Mutations in a nanobody directed at a nuclear transport factor 2 family protein

A methionine on a β-strand marks the site examined on this nuclear transport factor 2 family protein from an unclassified Pelagibacterium. The binder, a 126-residue nanobody, gathers around it in the starting model, with CDR2 along the strand and CDR3 reaching among the target's aromatic side chains. All structures and changes in binding reported here are computed, not measured.

Target sequence: MKRAKSDFDAFFQSYVRAYNRSLGESVDVHGIRSHFSESFIAAGPGTVMTGDNDETFTETLQKGYAFYKSIGTRRMEVTSVEVTDIDEEHYLAKVGYQAQYEKDGEAIAIPFCVSYLLEERDGRLKVFGFVAGDEMELYRQHGLIER

Starting nanobody: QVQLQESGGGLVQAGGSLTLSCAVSGLTSDNYLIGWFRQAPGKEREFVAAIQSNGGRTYYTDSVKGRFTISRDNAKNTVFLQMNSLKPEDTAVYYCAAQEMFFGPFGVLRRFFDYWGQGTQVTVSS

Numbering is sequential along each chain and follows no antibody scheme; the methionine is target M49. Each step mutates the parent sequence, meaning the best nanobody so far, and is compared with it.

Step 1 examines binding of the F103→R variant, and the prediction is a loss relative to the parent sequence. In CDR3, F103 lies against target F40, A42, M49, T50, G51, F57 and T60. The variant cannot be placed reliably on the target, plausibly because a charge is costly to bury in this largely nonpolar patch. F103 stays.

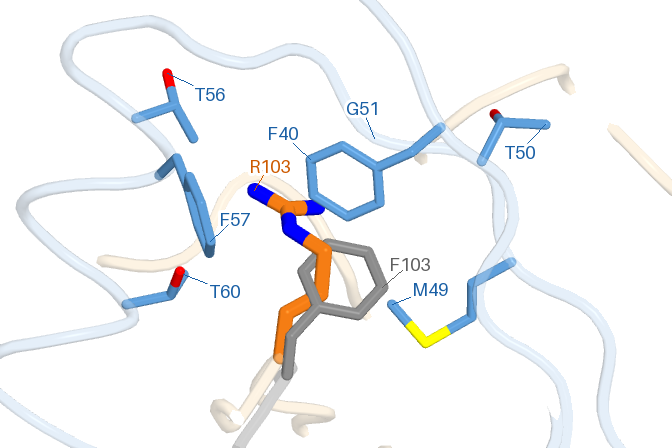
F103→R near target F40, M49 and F57, with the old side chain in gray, the new one in orange and target residues in blue. In every panel, a dashed line is a polar contact in that particular model; the text goes by what most predictions agree on, which may be fewer bonds.

In step 2, calculations indicate that N54→H is roughly neutral toward complex formation. In CDR2, N54 hydrogen-bonds to the backbone and side chain of target T50, which histidine only grazes. These bonds appear dispensable here, but the mutation brings no advantage and is not kept.

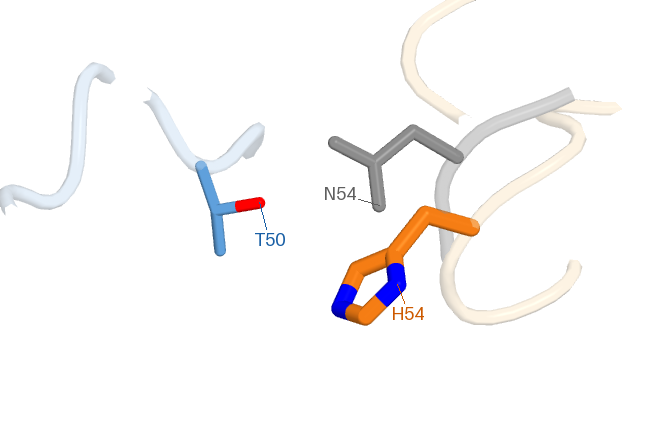
N54→H beside target T50.

In step 3, the predicted affinity of F106→I/V108→F is compromised. In the parent's CDR3, F106 sits among target Y19, M76, Y97 and F112, while V108 rests on target A42 and M49. The variant yields no trustworthy complex and is dropped. Losing a ring in the aromatic pocket or crowding the strands with a new one could each be responsible.

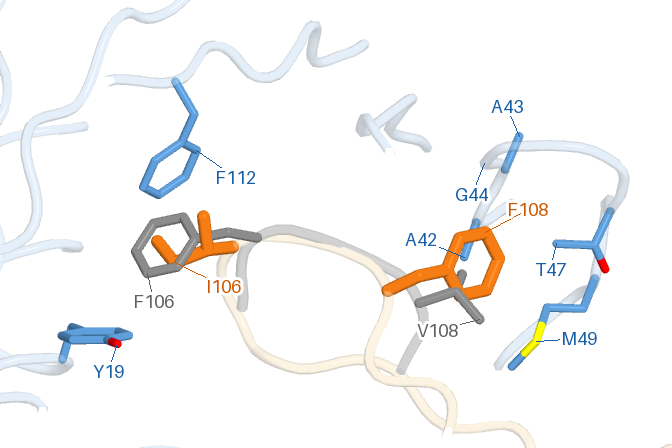
F106→I/V108→F with target Y19, A42, M49 and F112.

Step 4 tests F102→L, and modelled binding is about level with the parent sequence. This CDR3 residue keeps its contacts with target T60 and K63 and gives up target G64, while binder R110 gains a hydrogen bond to the backbone of target P45. An aliphatic side chain seems sufficient against this helix. The parent is unchanged.

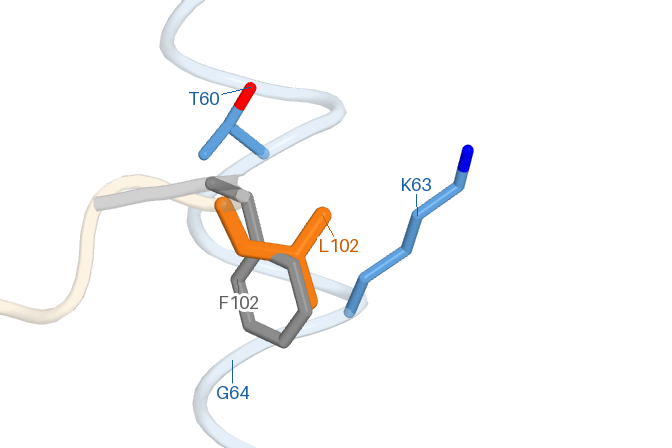
F102→L against target T60, K63 and G64.

In step 5, F103→I is calculated to have little effect on complex formation. Isoleucine retains target F40, A42 and M49, loses T50, G51, F57 and T60, and reaches F130. Taken with the arginine result, this suggests that the position needs hydrophobicity more than a ring. The mutation is not adopted at this step.

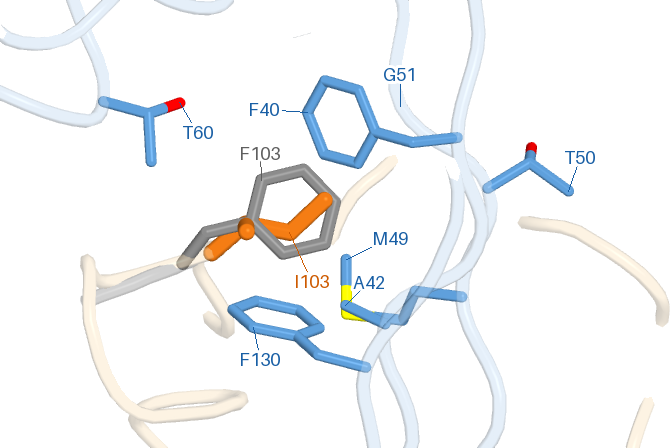
F103→I among target F40, A42, M49 and F130.

In step 6, the expected affinity of S29→D/F103→L is essentially unaltered. In CDR1, aspartate loses the marginal contact of serine with target T56. Leucine covers less than phenylalanine but keeps target F40, M49 and T60, again consistent with a tolerant nonpolar site. Neither mutation is retained.

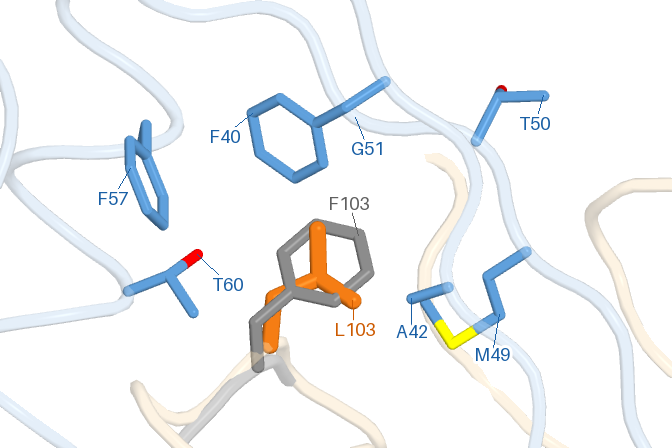
F103→L with target F40, M49 and T60.

Step 7 examines V108→I, and the result is a predicted gain in binding over the parent sequence. Isoleucine keeps target A42 and M49 and adds A43 and T47. Nearby, binder L109 gains target G64 and binder F103 loses target T50. The extra carbon probably fills space over the strands that valine leaves open. This variant becomes the parent sequence.

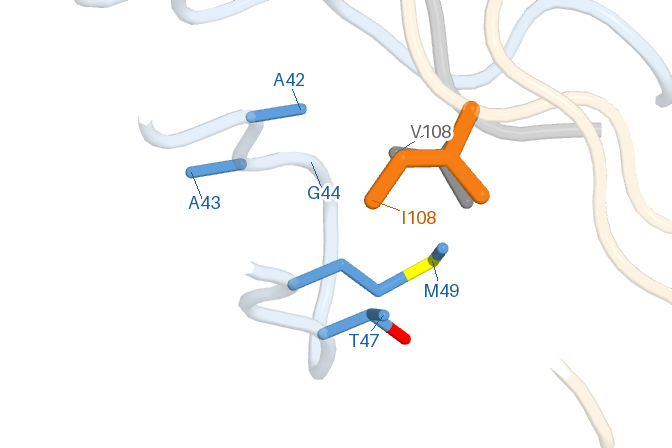
V108→I over target A42, A43, T47 and M49.

In step 8, calculations indicate that F102→L, now alongside I108, favors complex formation. Leucine again touches target T60 and K63 without G64, so its own contacts do not explain the difference from step 4. The gain may come from a resettling of the loops, since binder N54, F103 and F112 pick up target M49, T50 and M136, respectively. L102 is carried forward.

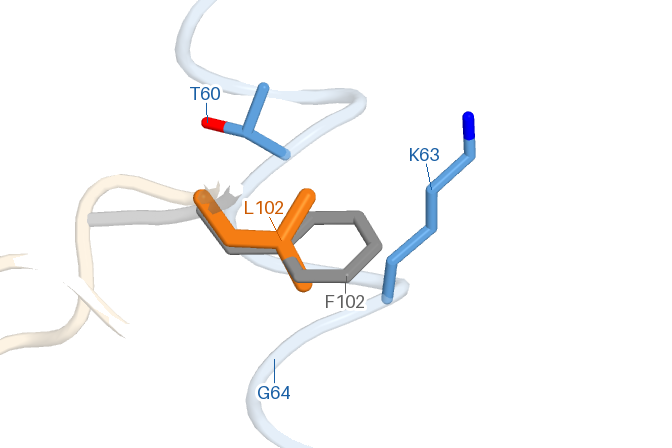
F102→L beside target T60, K63 and G64.

In step 9, the predicted affinity of M101→Y/F112→V is severely compromised. In the parent's CDR3, M101 lies on target M49, and binder F112 on target M136 and I145. No dependable binding geometry emerges for the variant, which is discarded. Tyrosine may be too bulky or valine too short, but their effects cannot be separated.

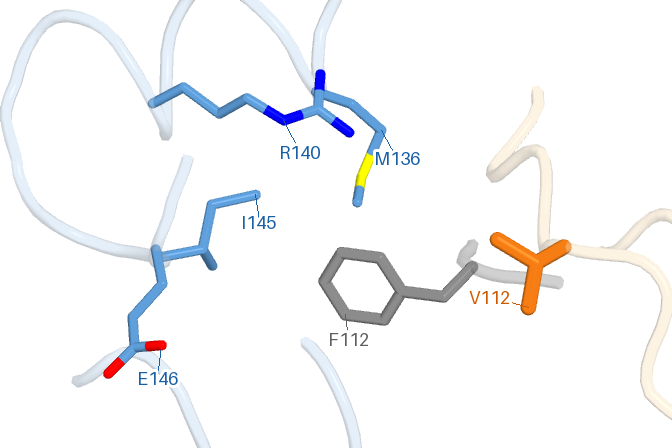
Binder F112→V near target M136, R140 and I145.

Step 10 tests F103→I/G104→T, and computed binding improves on the parent sequence. Isoleucine settles on target F40, A42, M49 and F130, leaving T50, G51 and F57. Where glycine only brushes target Y68 and F130, threonine both hydrogen-bonds to Y68 and packs against it, as its paired hydroxyl and methyl groups allow. Binder P105 trades target Y19, Y65 and Y68 for L61. Threonine is the likelier source of the gain, since F103→I alone is neutral in step 5, though on a different parent. Both mutations are kept.

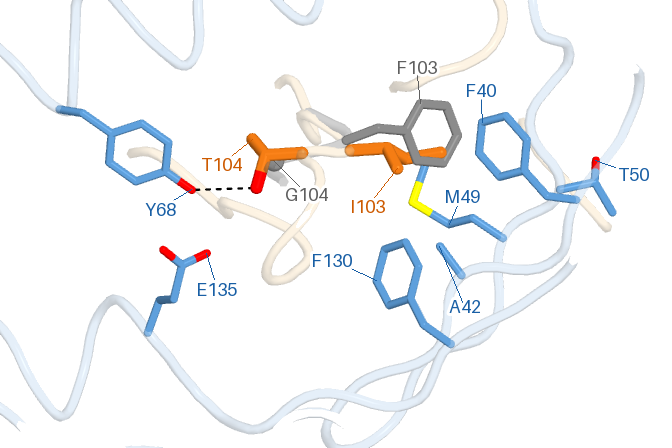
F103→I/G104→T with target F40, M49, Y68 and F130.

In step 11, calculations indicate that T28→R/Q52→Y strongly disfavors complex formation. In CDR1, T28 has no stable partner, and arginine merely skims target T56 and E59. In CDR2, Q52 hydrogen-bonds to target T47 and the V48 backbone, whereas tyrosine only leans on T47. Binder N54 also loses its hold on target M49 and T50, suggesting that the ring pushes CDR2 off the strand. The parent stands.

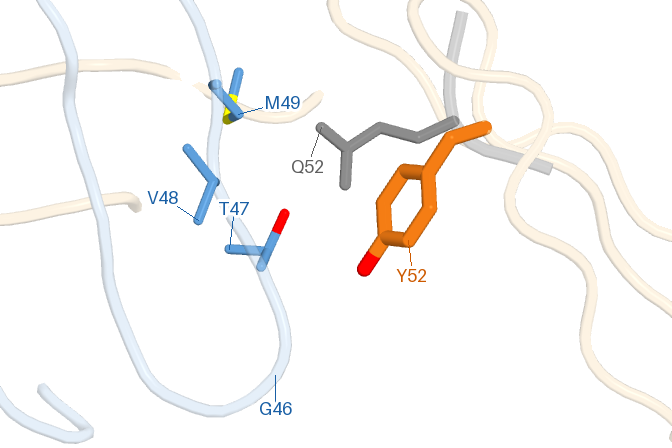
Q52→Y alongside target T47, V48 and M49.

In step 12, modelled affinity for Y59→W/G107→T is reduced. In CDR2, Y59 hydrogen-bonds to target T47 and the G46 backbone, while tryptophan, lacking the hydroxyl, hardly meets either. In CDR3, threonine turns glycine's faint contact with target E135 into packing and a hydrogen bond, but binder L109 loses that residue. The lost CDR2 bonds may outweigh the new one, and the pair is dropped.

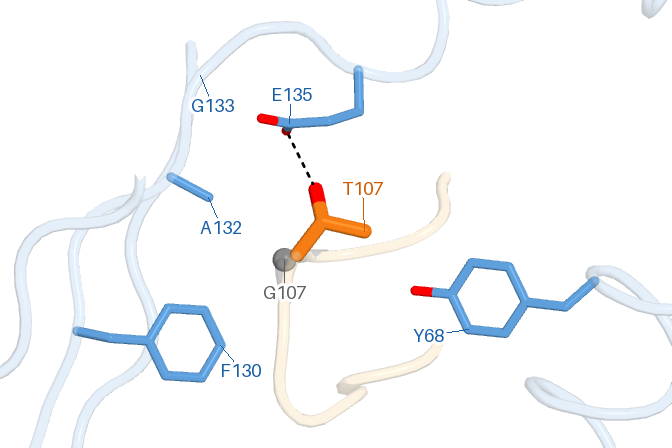
G107→T near target F130, A132 and E135.

Step 13 examines F106→S/R111→Y, and the result is a predicted loss of binding. Serine hydrogen-bonds to target Y68 and E135 and still touches target F112, but abandons Y15, Y19, M76 and Y97 in the pocket. Further along CDR3, tyrosine packs against target F67, which arginine scarcely reaches. The emptied aromatic pocket is the probable cost, and neither mutation is kept.

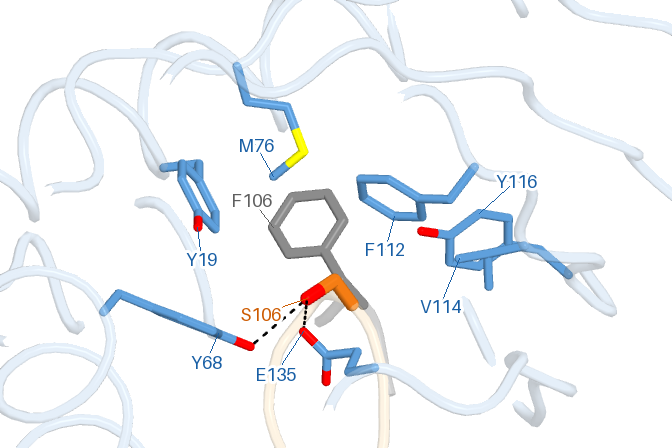
F106→S among target Y19, Y68, M76, F112 and E135.

In step 14, Q52→N/R110→K is calculated to disfavor complex formation. Asparagine keeps the hydrogen bond to target T47 but loses the one to the V48 backbone, and binder M101 leaves target T47. In CDR3, lysine preserves arginine's bond to the backbone of target P45. The contacts point to the shorter reach at binder position 52 as the likely cause. The parent is retained.

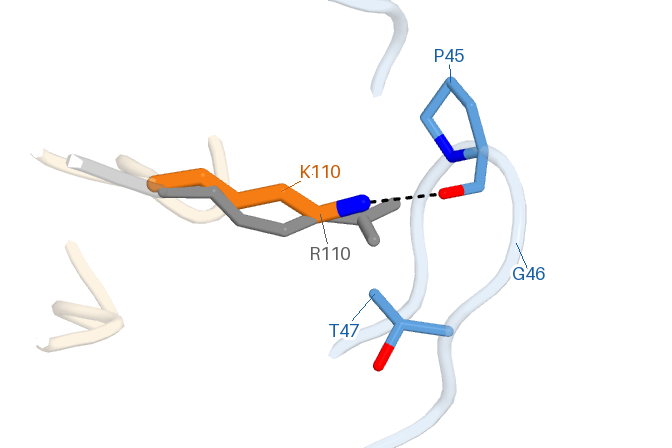
R110→K beside target P45, G46 and T47.

In step 15, the expected affinity of M101→I/L102→F is lower. Isoleucine keeps target M49 but loses T47, which the longer, flexible methionine also reaches. Phenylalanine meets target T60 and K63 as leucine does, yet reverses the favorable mutation of step 8. Either could contribute, and both are set aside.

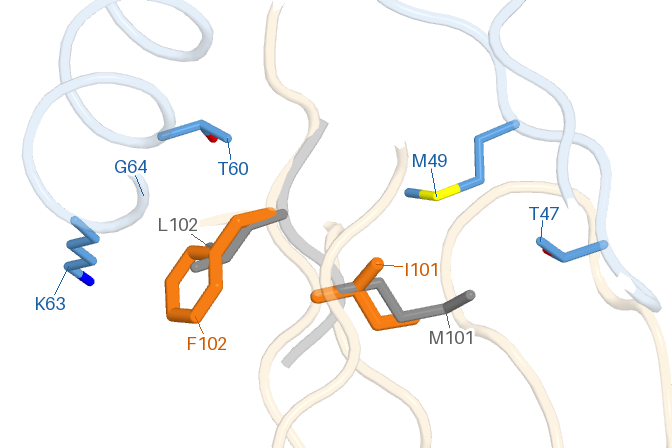
M101→I/L102→F with target T47, M49, T60 and K63.

Step 16 tests G107→H, and predicted binding is near parity with the parent sequence. Glycine lies at the fringe of target F130, A132 and E135, whereas histidine hydrogen-bonds to target Y68 and packs against it, F112 and E135. The added contacts bring no clear benefit, perhaps because burying a polar ring offsets them. G107 stays.

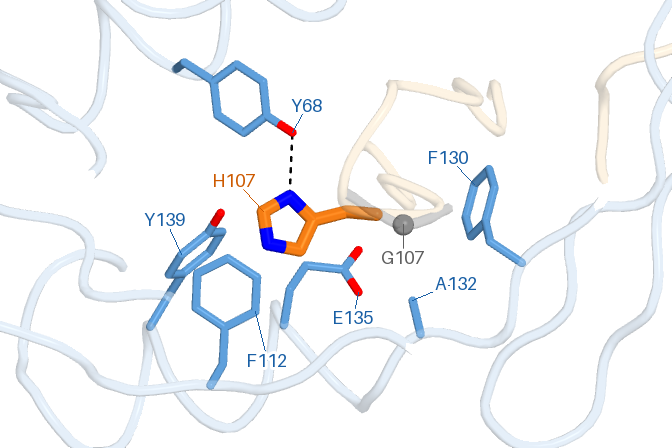
G107→H among target Y68, F112 and E135.

In step 17, calculations indicate that R110→K/R111→M favors complex formation. Lysine keeps the bond to the backbone of target P45 and adds packing against T47. Methionine replaces arginine's glancing contact with target F67 by a closer one, a natural pairing of nonpolar chain and aromatic ring. Binder N31 gains a hydrogen bond to target T60, and binder F112 gains contact with target M136 and I145. Neither mutation is tested alone, and both are carried forward.

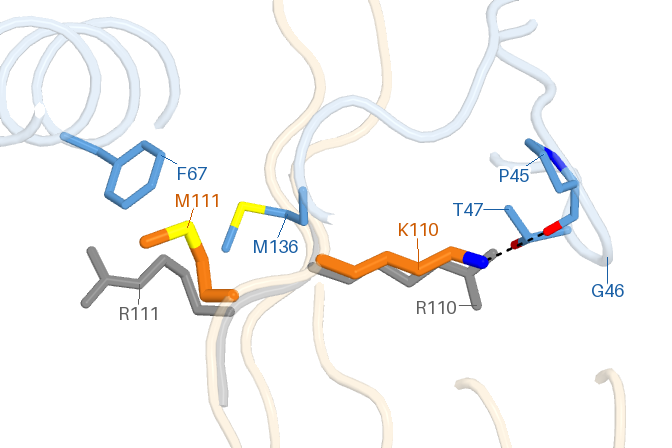
R110→K/R111→M with target P45, T47 and F67.

In step 18, the predicted affinity of M101→N/F112→Q falls sharply. Asparagine keeps target M49 but loses T47, and glutamine holds none of the contacts that binder F112 makes with target M136, I145 and R147. CDR2 also loses hydrogen bonds to target G46, V48 and T50. Polar amides seem poor substitutes for hydrophobic packing at one or both positions, and the variant is rejected.

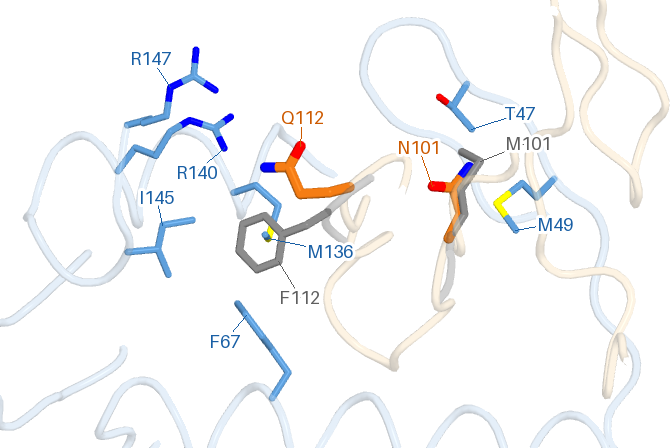
Binder M101→N/F112→Q with target T47, M49, M136, I145 and R147.

The best design overall is that of step 17, carrying F102→L/F103→I/G104→T/V108→I/R110→K/R111→M, all in CDR3. It is predicted to bind far better than the starting nanobody, and its interface is modelled with confidence.

Final nanobody: QVQLQESGGGLVQAGGSLTLSCAVSGLTSDNYLIGWFRQAPGKEREFVAAIQSNGGRTYYTDSVKGRFTISRDNAKNTVFLQMNSLKPEDTAVYYCAAQEMLITPFGILKMFFDYWGQGTQVTVSS

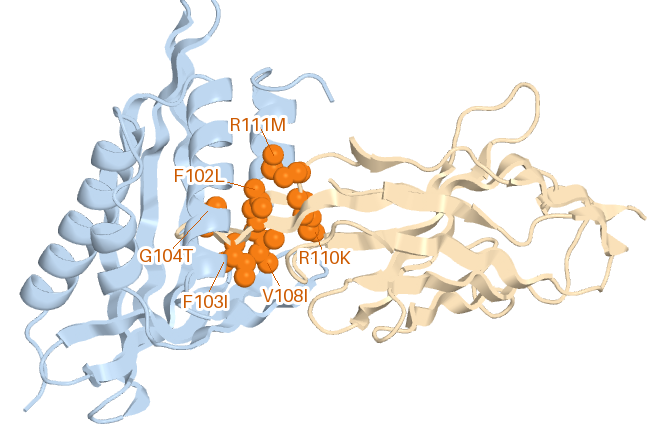
The final complex, with the target in pale blue, the binder in pale orange and side chains that differ from the start as orange spheres.

Against this target, the predictions favor a largely hydrophobic CDR3 with closely fitted side chains. Binder positions 103 and 108 cover the strands around target A42 and M49: phenylalanine, leucine or isoleucine serves at the first, and isoleucine is preferred to valine at the second. Along the helix, the favored design places leucine at 102 against target T60 and K63, threonine at 104 bonded to target Y68, and methionine at 111 on target F67. Binder F106 fills the aromatic pocket, while binder M101 spans target T47 and M49 and binder F112 covers target M136 and I145. All three seem worth keeping, although the evidence comes only from paired mutations.

The predictions also favor polar groups that reach the target from P45 to T50, supplied by binder Q52, R57, Y59 and K110, with N54 more tolerant of change. They argue against arginine at binder position 103 and, less directly, against smaller side chains at 106, a shorter or bulkier residue at 52, and replacing M101 and F112 together. Extra contacts alone do not ensure better predicted binding, since glycine at binder position 107 does about as well as histidine.